# Fitting a nanobody to a thioredoxin-like fold

How does a protein grip a surface that is greasy and polar at once? That was the problem posed by this thioredoxin-like fold domain-containing protein from Bacillales. Its site mixed aromatic and aliphatic side chains with charged ones and exposed backbone, so a binder had to cover hydrocarbon without stranding polar groups.

The target sequence: MNKNDLIEIFPSVVTNQTDCCDSDNNSEEGCCEESNQFFEESLELKEQLKEHFDKLVNVHLYNYELSMDRVLAQKKLSQLIQERGFGNISEDSVLRYVTPAVVVNGTLVSFATKPQMESVLKVLNK

The starting nanobody: QVQLQESGGGLVQTGGSLRLSCKASGRTFSLQIMAWSRQAPGKQREFVASIILSAGFAYYSGSVKGRFTVSRDNAKETVYLQMNDLKPEDSAVYYCAASEVAYLGEEPEDFDYWGRGTQVTVSS

Here is the predicted structure of the unmutated complex.
Amino acid sequence: MNKNDLIEIFPSVVTNQTDCCDSDNNSEEGCCEESNQFFEESLELKEQLKEHFDKLVNVHLYNYELSMDRVLAQKKLSQLIQERGFGNISEDSVLRYVTPAVVVNGTLVSFATKPQMESVLKVLNK
Amino acid sequence: QVQLQESGGGLVQTGGSLRLSCKASGRTFSLQIMAWSRQAPGKQREFVASIILSAGFAYYSGSVKGRFTVSRDNAKETVYLQMNDLKPEDSAVYYCAASEVAYLGEEPEDFDYWGRGTQVTVSS
Repeated sequence: MNKNDLIEIFPSVVTNQTDCCDSDNNSEEGCCEESNQFFEESLELKEQLKEHFDKLVNVHLYNYELSMDRVLAQKKLSQLIQERGFGNISEDSVLRYVTPAVVVNGTLVSFATKPQMESVLKVLNK
Repeated sequence: QVQLQESGGGLVQTGGSLRLSCKASGRTFSLQIMAWSRQAPGKQREFVASIILSAGFAYYSGSVKGRFTVSRDNAKETVYLQMNDLKPEDSAVYYCAASEVAYLGEEPEDFDYWGRGTQVTVSS
């Protein structure tokens, strides 16, 4: 392992932690609960990485409430999808179609599927 | 347990087309990726293409890009490899592979399950 390894986790935008319940639908039981289902998988991966590596790797969990994180995620994932040959997905649409995603040291490890510790280990143990 | 069954191989002339199928059975709900590799006599197994089952995004080796298309039918738990503009160097045993790990890998050790293979022969 290298102390400067960087693991970037792009959670699913369908969490709707800001879109569903903040739009005056706070009495809608189940709405926010449904939007959290895949975001929790990204949080779980972050916790697994911290437990396994402690401080030996750098883990960044993107927060789309921060405009810089959202813009950077859009640009980076759109570029990585194109570079890996999966076609062109516009920056405006990429978070909806590509998240959740995991990037290790600039390499796209997985996207549009459940984030898994095993996928990160396959790259880091190479 | 997951079992993979390839079908659709055969003899075809240069420039022709062929469609391979791979049906997955067993505990298929845990599969994340399905892929195709091939092996010609005396050569190492070569990655051909893969598909992310949840999203349908596909990735190809440089040697087949533009000529081959991978697709899926979730209802039938089947992936397909459409091979167009076939060349003699495409002759090989084609293997279906699958993984429960969502890793965009191309090496044989990156896949948990393998089929028995189907022969594709492209004549001059």

Numbering ran sequentially along each chain, with no antibody scheme. Every structure and outcome here was computed, and none was measured. Each variant was built on, and compared with, the best design up to that point, the working design.

## A102G

We began in the binder's CDR3, where A102 rested against target T113 and hydrogen-bonded through its backbone to Q116 and S119. Basically, A102G pushed predicted binding sharply upward, and it entered the working design.

Glycine kept only the bond to target Q116. Why would less contact help? Perhaps removing the methyl group relieved crowding, or let the loop bend more comfortably.

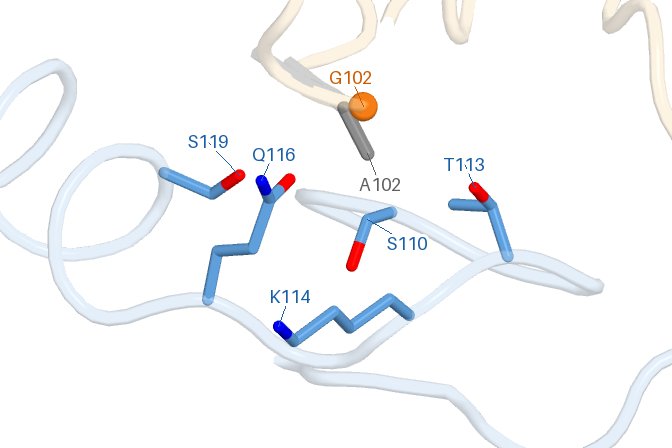
A102G beside target S110, T113, K114, Q116 and S119, with the old side chain gray, the new one orange and target residues blue. The close-ups each come from a single predicted structure, whose polar contacts are dashed; the text counts only contacts that most of the models share.

## L104M

Binder L104, also in CDR3, nestled among target R84, F86 and L108 through F111, its backbone bonded to R84 and V109. When L104M was applied, the modelled interaction weakened, so leucine stayed.

Methionine lost the contact with target L108 and the bond to R84. Branched leucine probably filled this hydrophobic patch better than a slender, flexible chain.

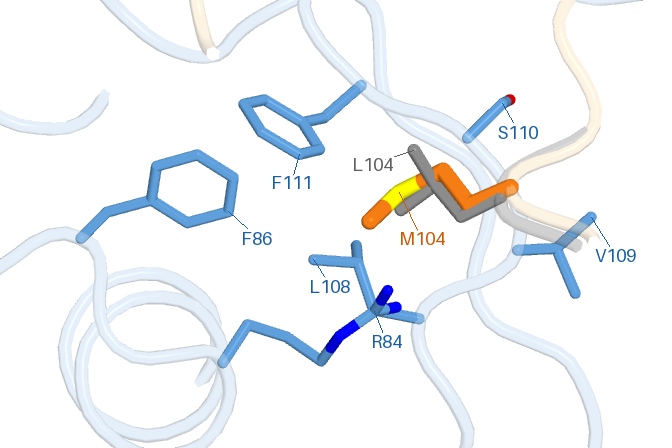
L104M among target R84, F86, L108, V109, S110 and F111.

## V101I/G102P

In CDR3, V101 lay against target E118, S119 and K122, while G102 bonded to target Q116. With V101I/G102P, predicted binding came out far weaker than for the working design.

Isoleucine kept valine's partners. Proline touched target T113 and Q116, but the backbone bonds from binder positions 100 and 102 to Q116 vanished. Proline, lacking an amide hydrogen, was the natural suspect, though this pair could not prove it.

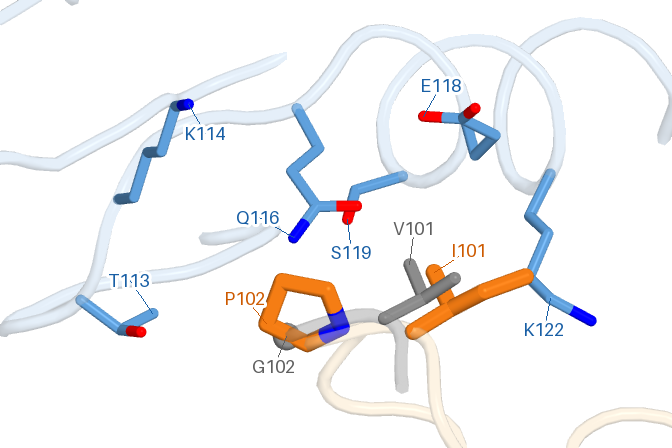
V101I/G102P near target T113, K114, Q116, E118, S119 and K122.

## Y103S/E109Q

Binder Y103 covered target V109, S119, K122 and V123, with a backbone bond to S119. Farther along CDR3, E109 merely grazed target K122. Basically, Y103S/E109Q drove computed binding steeply downward.

Serine touched only target S119, and glutamine made no lasting contact. Losing the ring seemed the likelier cause, although removing a negative charge near a lysine may have contributed.

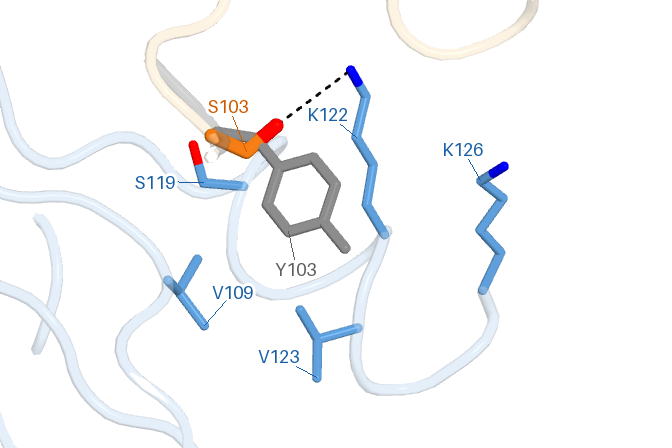
Y103S, from Y103S/E109Q, with target V109, S119, K122, V123 and K126.

## Y103V

Here the same binder tyrosine, spanning target V109 to V123, was replaced alone. When Y103V was applied, the predicted grip weakened greatly.

Valine reached target S119 and K122, but neither V109 nor V123, and the backbone bond disappeared. Being hydrophobic was apparently not enough without the reach of a ring.

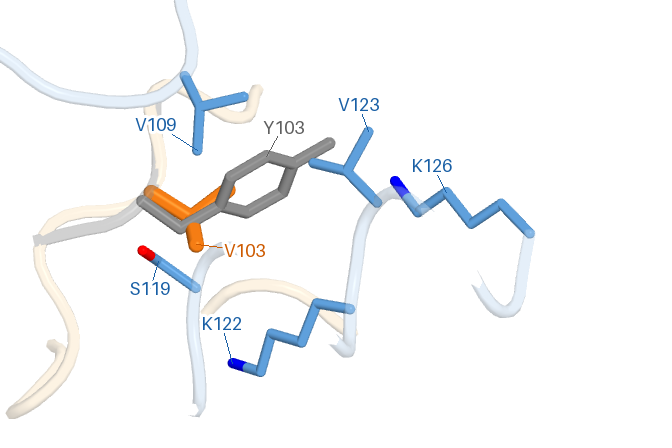
Y103V facing target V109, S119, K122, V123 and K126.

## G102S

Back at binder G102, the existing link was a backbone bond to target Q116. With G102S, modelled binding came out weaker than for the working design.

Yet serine added hydrogen bonds to target Q116, S119 and the K114 backbone, and binder I52 gained contact with T113. Notice that extra bonds guaranteed nothing. As with alanine, a side chain here may have cost more in fit than it returned.

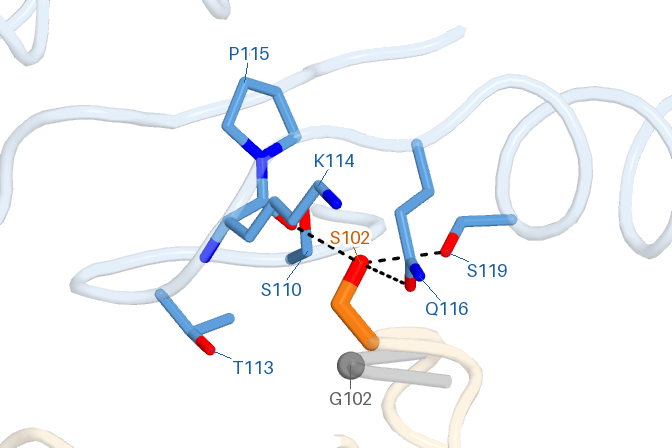
G102S beside target S110, T113, K114, P115, Q116 and S119.

## A58F

Over in CDR2, A58 only brushed target G85 and F86. Basically, A58F moved predicted binding downward.

The new ring hardly met target F86, so its bulk bought no real packing. The contacts did not explain the decline.

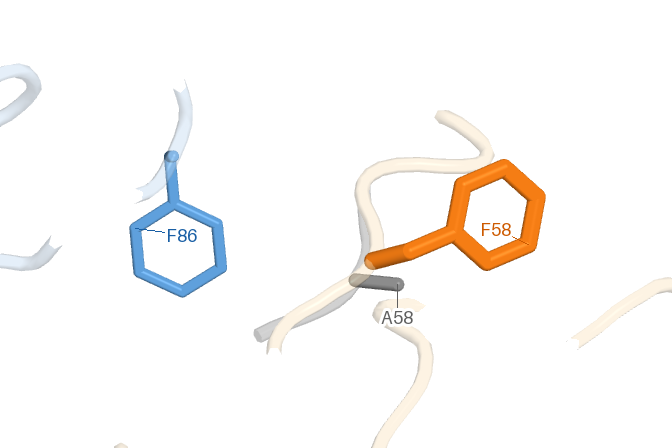
A58F near target F86.

## I52K

Binder I52, in CDR2, leaned on the ring of target F111. When I52K was applied, expected binding fell drastically.

The variant could not be placed reliably on the target, leaving no contacts to interpret. Plausibly, burying a charge against an aromatic patch cost too much lost hydration.

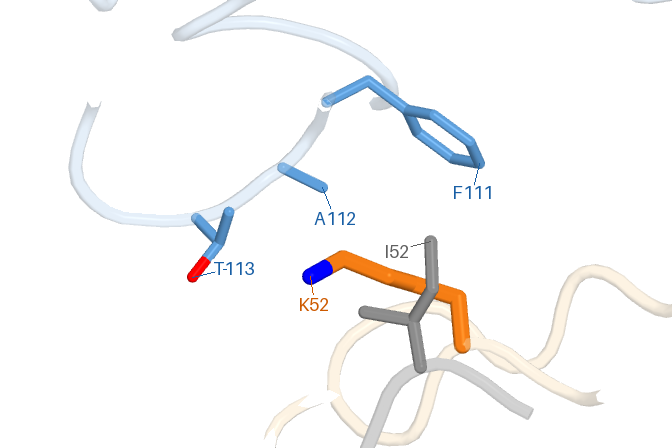
I52K with target F111, A112 and T113.

## F57G

F57 in CDR2 spread across target F86, I89, Y97, F111 and A112. With F57G, computed binding came out far below that of the working design.

Again, no trustworthy arrangement emerged. Deleting the ring presumably left this aromatic cluster uncovered, and glycine may also have loosened the loop.

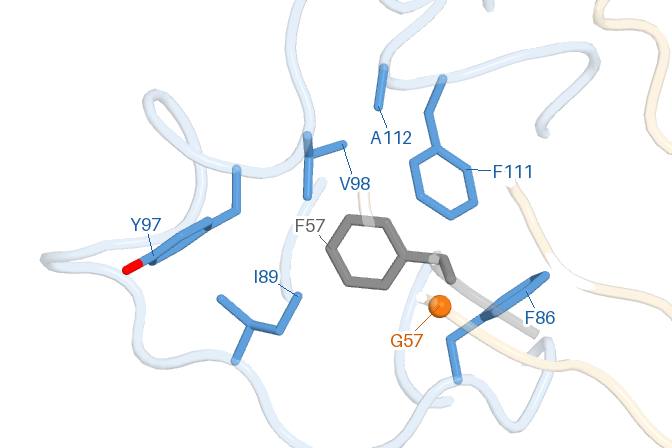
F57G amid target F86, I89, Y97, V98, F111 and A112.

## Y103F/E107W

This pair changed binder Y103, lying over target V109, S119, K122 and V123, and E107, a CDR3 residue with no persistent partner. Basically, Y103F/E107W sent predicted binding a long way down.

Phenylalanine kept the packing but lost the backbone bond to target S119, while tryptophan found no stable contact. We could not separate the missing hydroxyl from the effect of a bulky, unpartnered tryptophan.

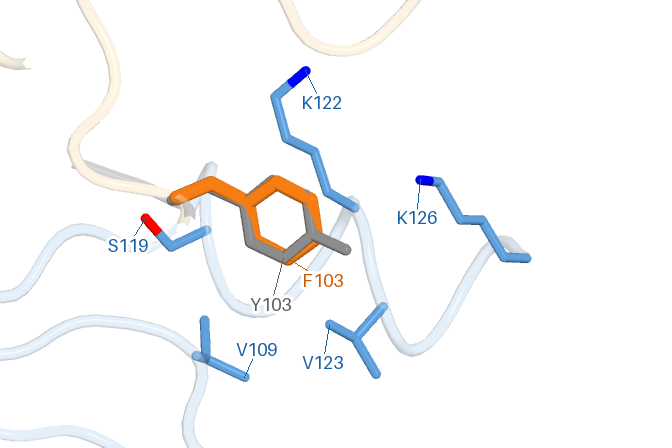
Y103F, from Y103F/E107W, with target V109, S119, K122, V123 and K126.

## Y59R/V101T

Y59 in CDR2 touched target F86, and V101 in CDR3 met target E118, S119 and K122. When Y59R/V101T was applied, the modelled interaction strengthened, and both substitutions joined A102G in the working design.

Arginine retained target F86 and added a hydrogen bond to the R84 backbone. Threonine settled against target Q116 and E118, polar company that might suit its hydroxyl. Elsewhere, binder Q32 gained packing against target T113 and a bond to the K114 backbone, while binder F57 let go of I89 and A112. Neither substitution could claim the credit alone.

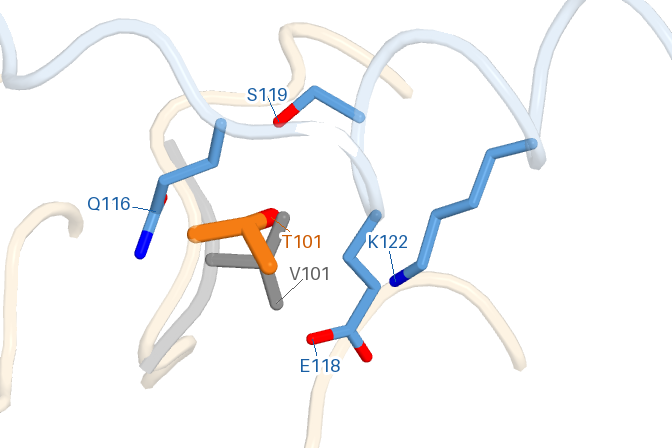
V101T, from Y59R/V101T, beside target Q116, E118, S119 and K122.

## A55D/T101Y

A55 in CDR2 skimmed target A112, and the newly installed T101 sat against target Q116 and E118. With A55D/T101Y, predicted binding came out much weaker than for the working design.

The complex had no dependable geometry. A charge near the hydrophobic patch or an oversized ring at binder position 101 could each have been responsible.

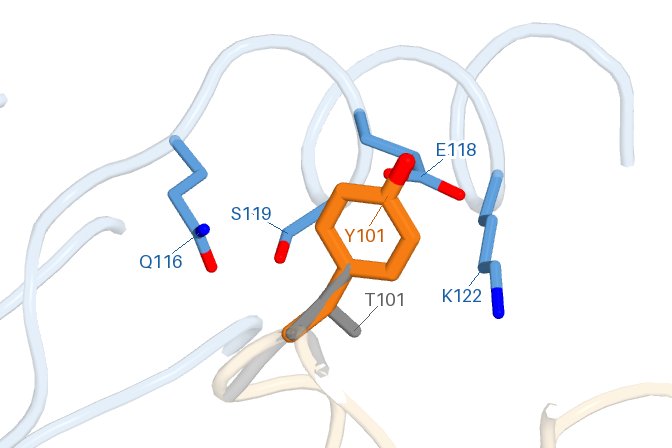
T101Y, from A55D/T101Y, laid onto the earlier design's pose near target Q116, E118, S119 and K122.

## S54T

S54 in CDR2 hydrogen-bonded to the backbone of target A112. Basically, S54T left computed binding about where it was, and serine stayed.

Threonine made the same bond. The hydroxyl seemed to do the job, with the extra methyl simply tolerated.

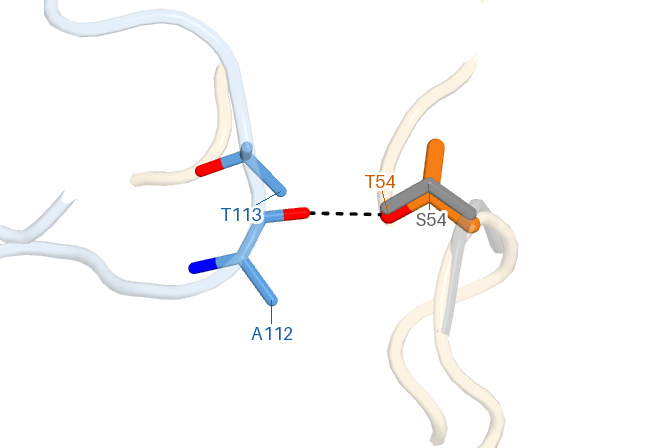
S54T beside target A112 and T113.

## G102P

Now proline alone replaced binder G102, still bonded to target Q116. When G102P was applied, the predicted hold weakened severely.

Proline pressed against target S110, T113 and Q116 but lost the backbone bond, and binder Q32 and F57 shifted back toward their earlier contacts. So proline could have accounted for the V101I/G102P result by itself. Alanine, serine and proline had all trailed glycine, suggesting a need for minimal bulk or backbone freedom.

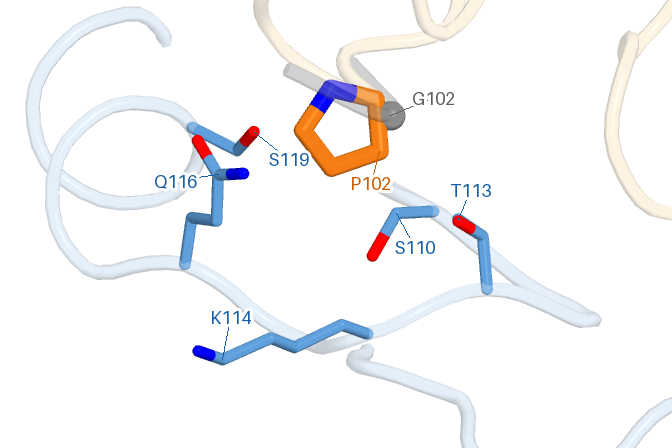
G102P with target S110, T113, K114, Q116 and S119.

## Y103W

In this working design, binder Y103 still covered target V109, S119, K122 and V123. With Y103W, modelled binding came out weaker than with tyrosine.

Tryptophan kept those partners and added a backbone bond to target S119, so the contacts offered no explanation. The penalty was milder than with valine, consistent with a preference for a ring, though this one may have fitted awkwardly.

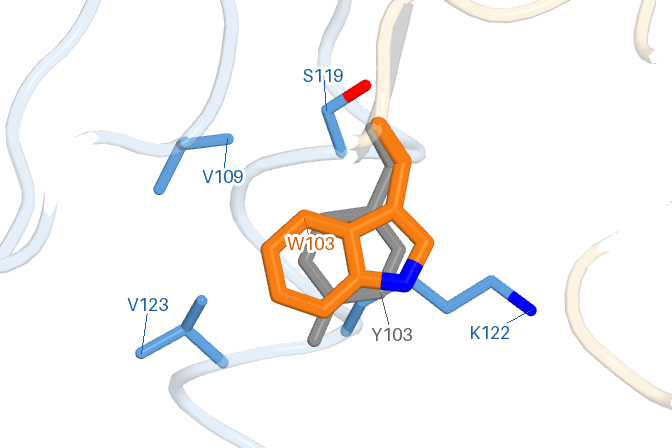
Y103W against target V109, S119, K122 and V123.

## I52V/L104G

Binder I52 touched target F111, while L104 occupied the patch formed by target R84, F86 and L108 through F111. Basically, I52V/L104G pulled predicted binding far downward.

No credible placement was found. Both substitutions removed hydrocarbon around target F111. Stripping away the whole leucine side chain was probably the larger blow, but neither was tested alone.

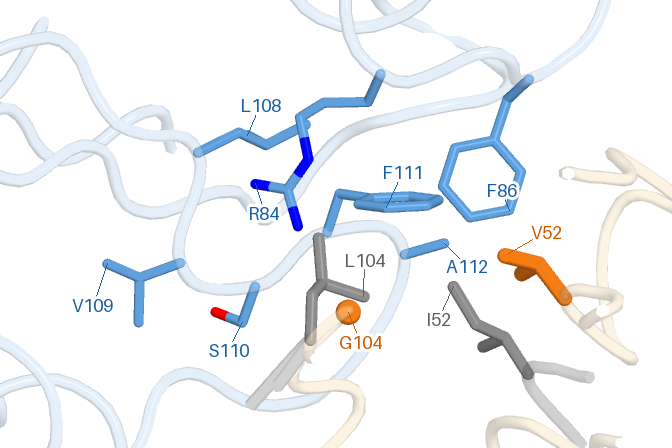
I52V/L104G near target R84, F86, L108, V109, S110, F111 and A112.

## Y59R/V101T/A102G

The best design overall carried these substitutions. It was predicted to bind far better than the starting nanobody, with moderate confidence in the modelled interface.

Its sequence: QVQLQESGGGLVQTGGSLRLSCKASGRTFSLQIMAWSRQAPGKQREFVASIILSAGFARYSGSVKGRFTVSRDNAKETVYLQMNDLKPEDSAVYYCAASETGYLGEEPEDFDYWGRGTQVTVSS

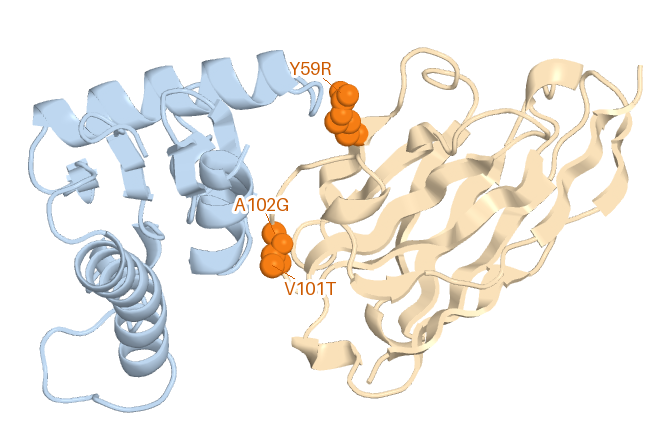
The whole final complex, with the target pale blue, the binder pale orange and side chains differing from the start as orange spheres.

So what did this target want? The predictions favored hydrophobic cover around target F86 and F111, supplied by binder I52, F57 and L104, with the leucine's backbone also bonded to the target strand at V109. They favored tyrosine at binder position 103, reaching target V109 and V123, and glycine at 102, bonded to target Q116.

Around that core, they favored polar partners: serine or threonine at binder position 54 for the target A112 backbone, and R59 with T101, supported only as a pair. Binder Q32 and D110 added hydrogen bonds, though neither was varied, nor was binder D112, which sat near the like charge of target E118.

The predictions disfavored a positive charge at binder position 52, shrinking the rings at 57 or 103, methionine at 104, a bulky ring at 58 and every side chain tried at 102, especially proline. Throughout, fit appeared to matter more than simply adding contacts.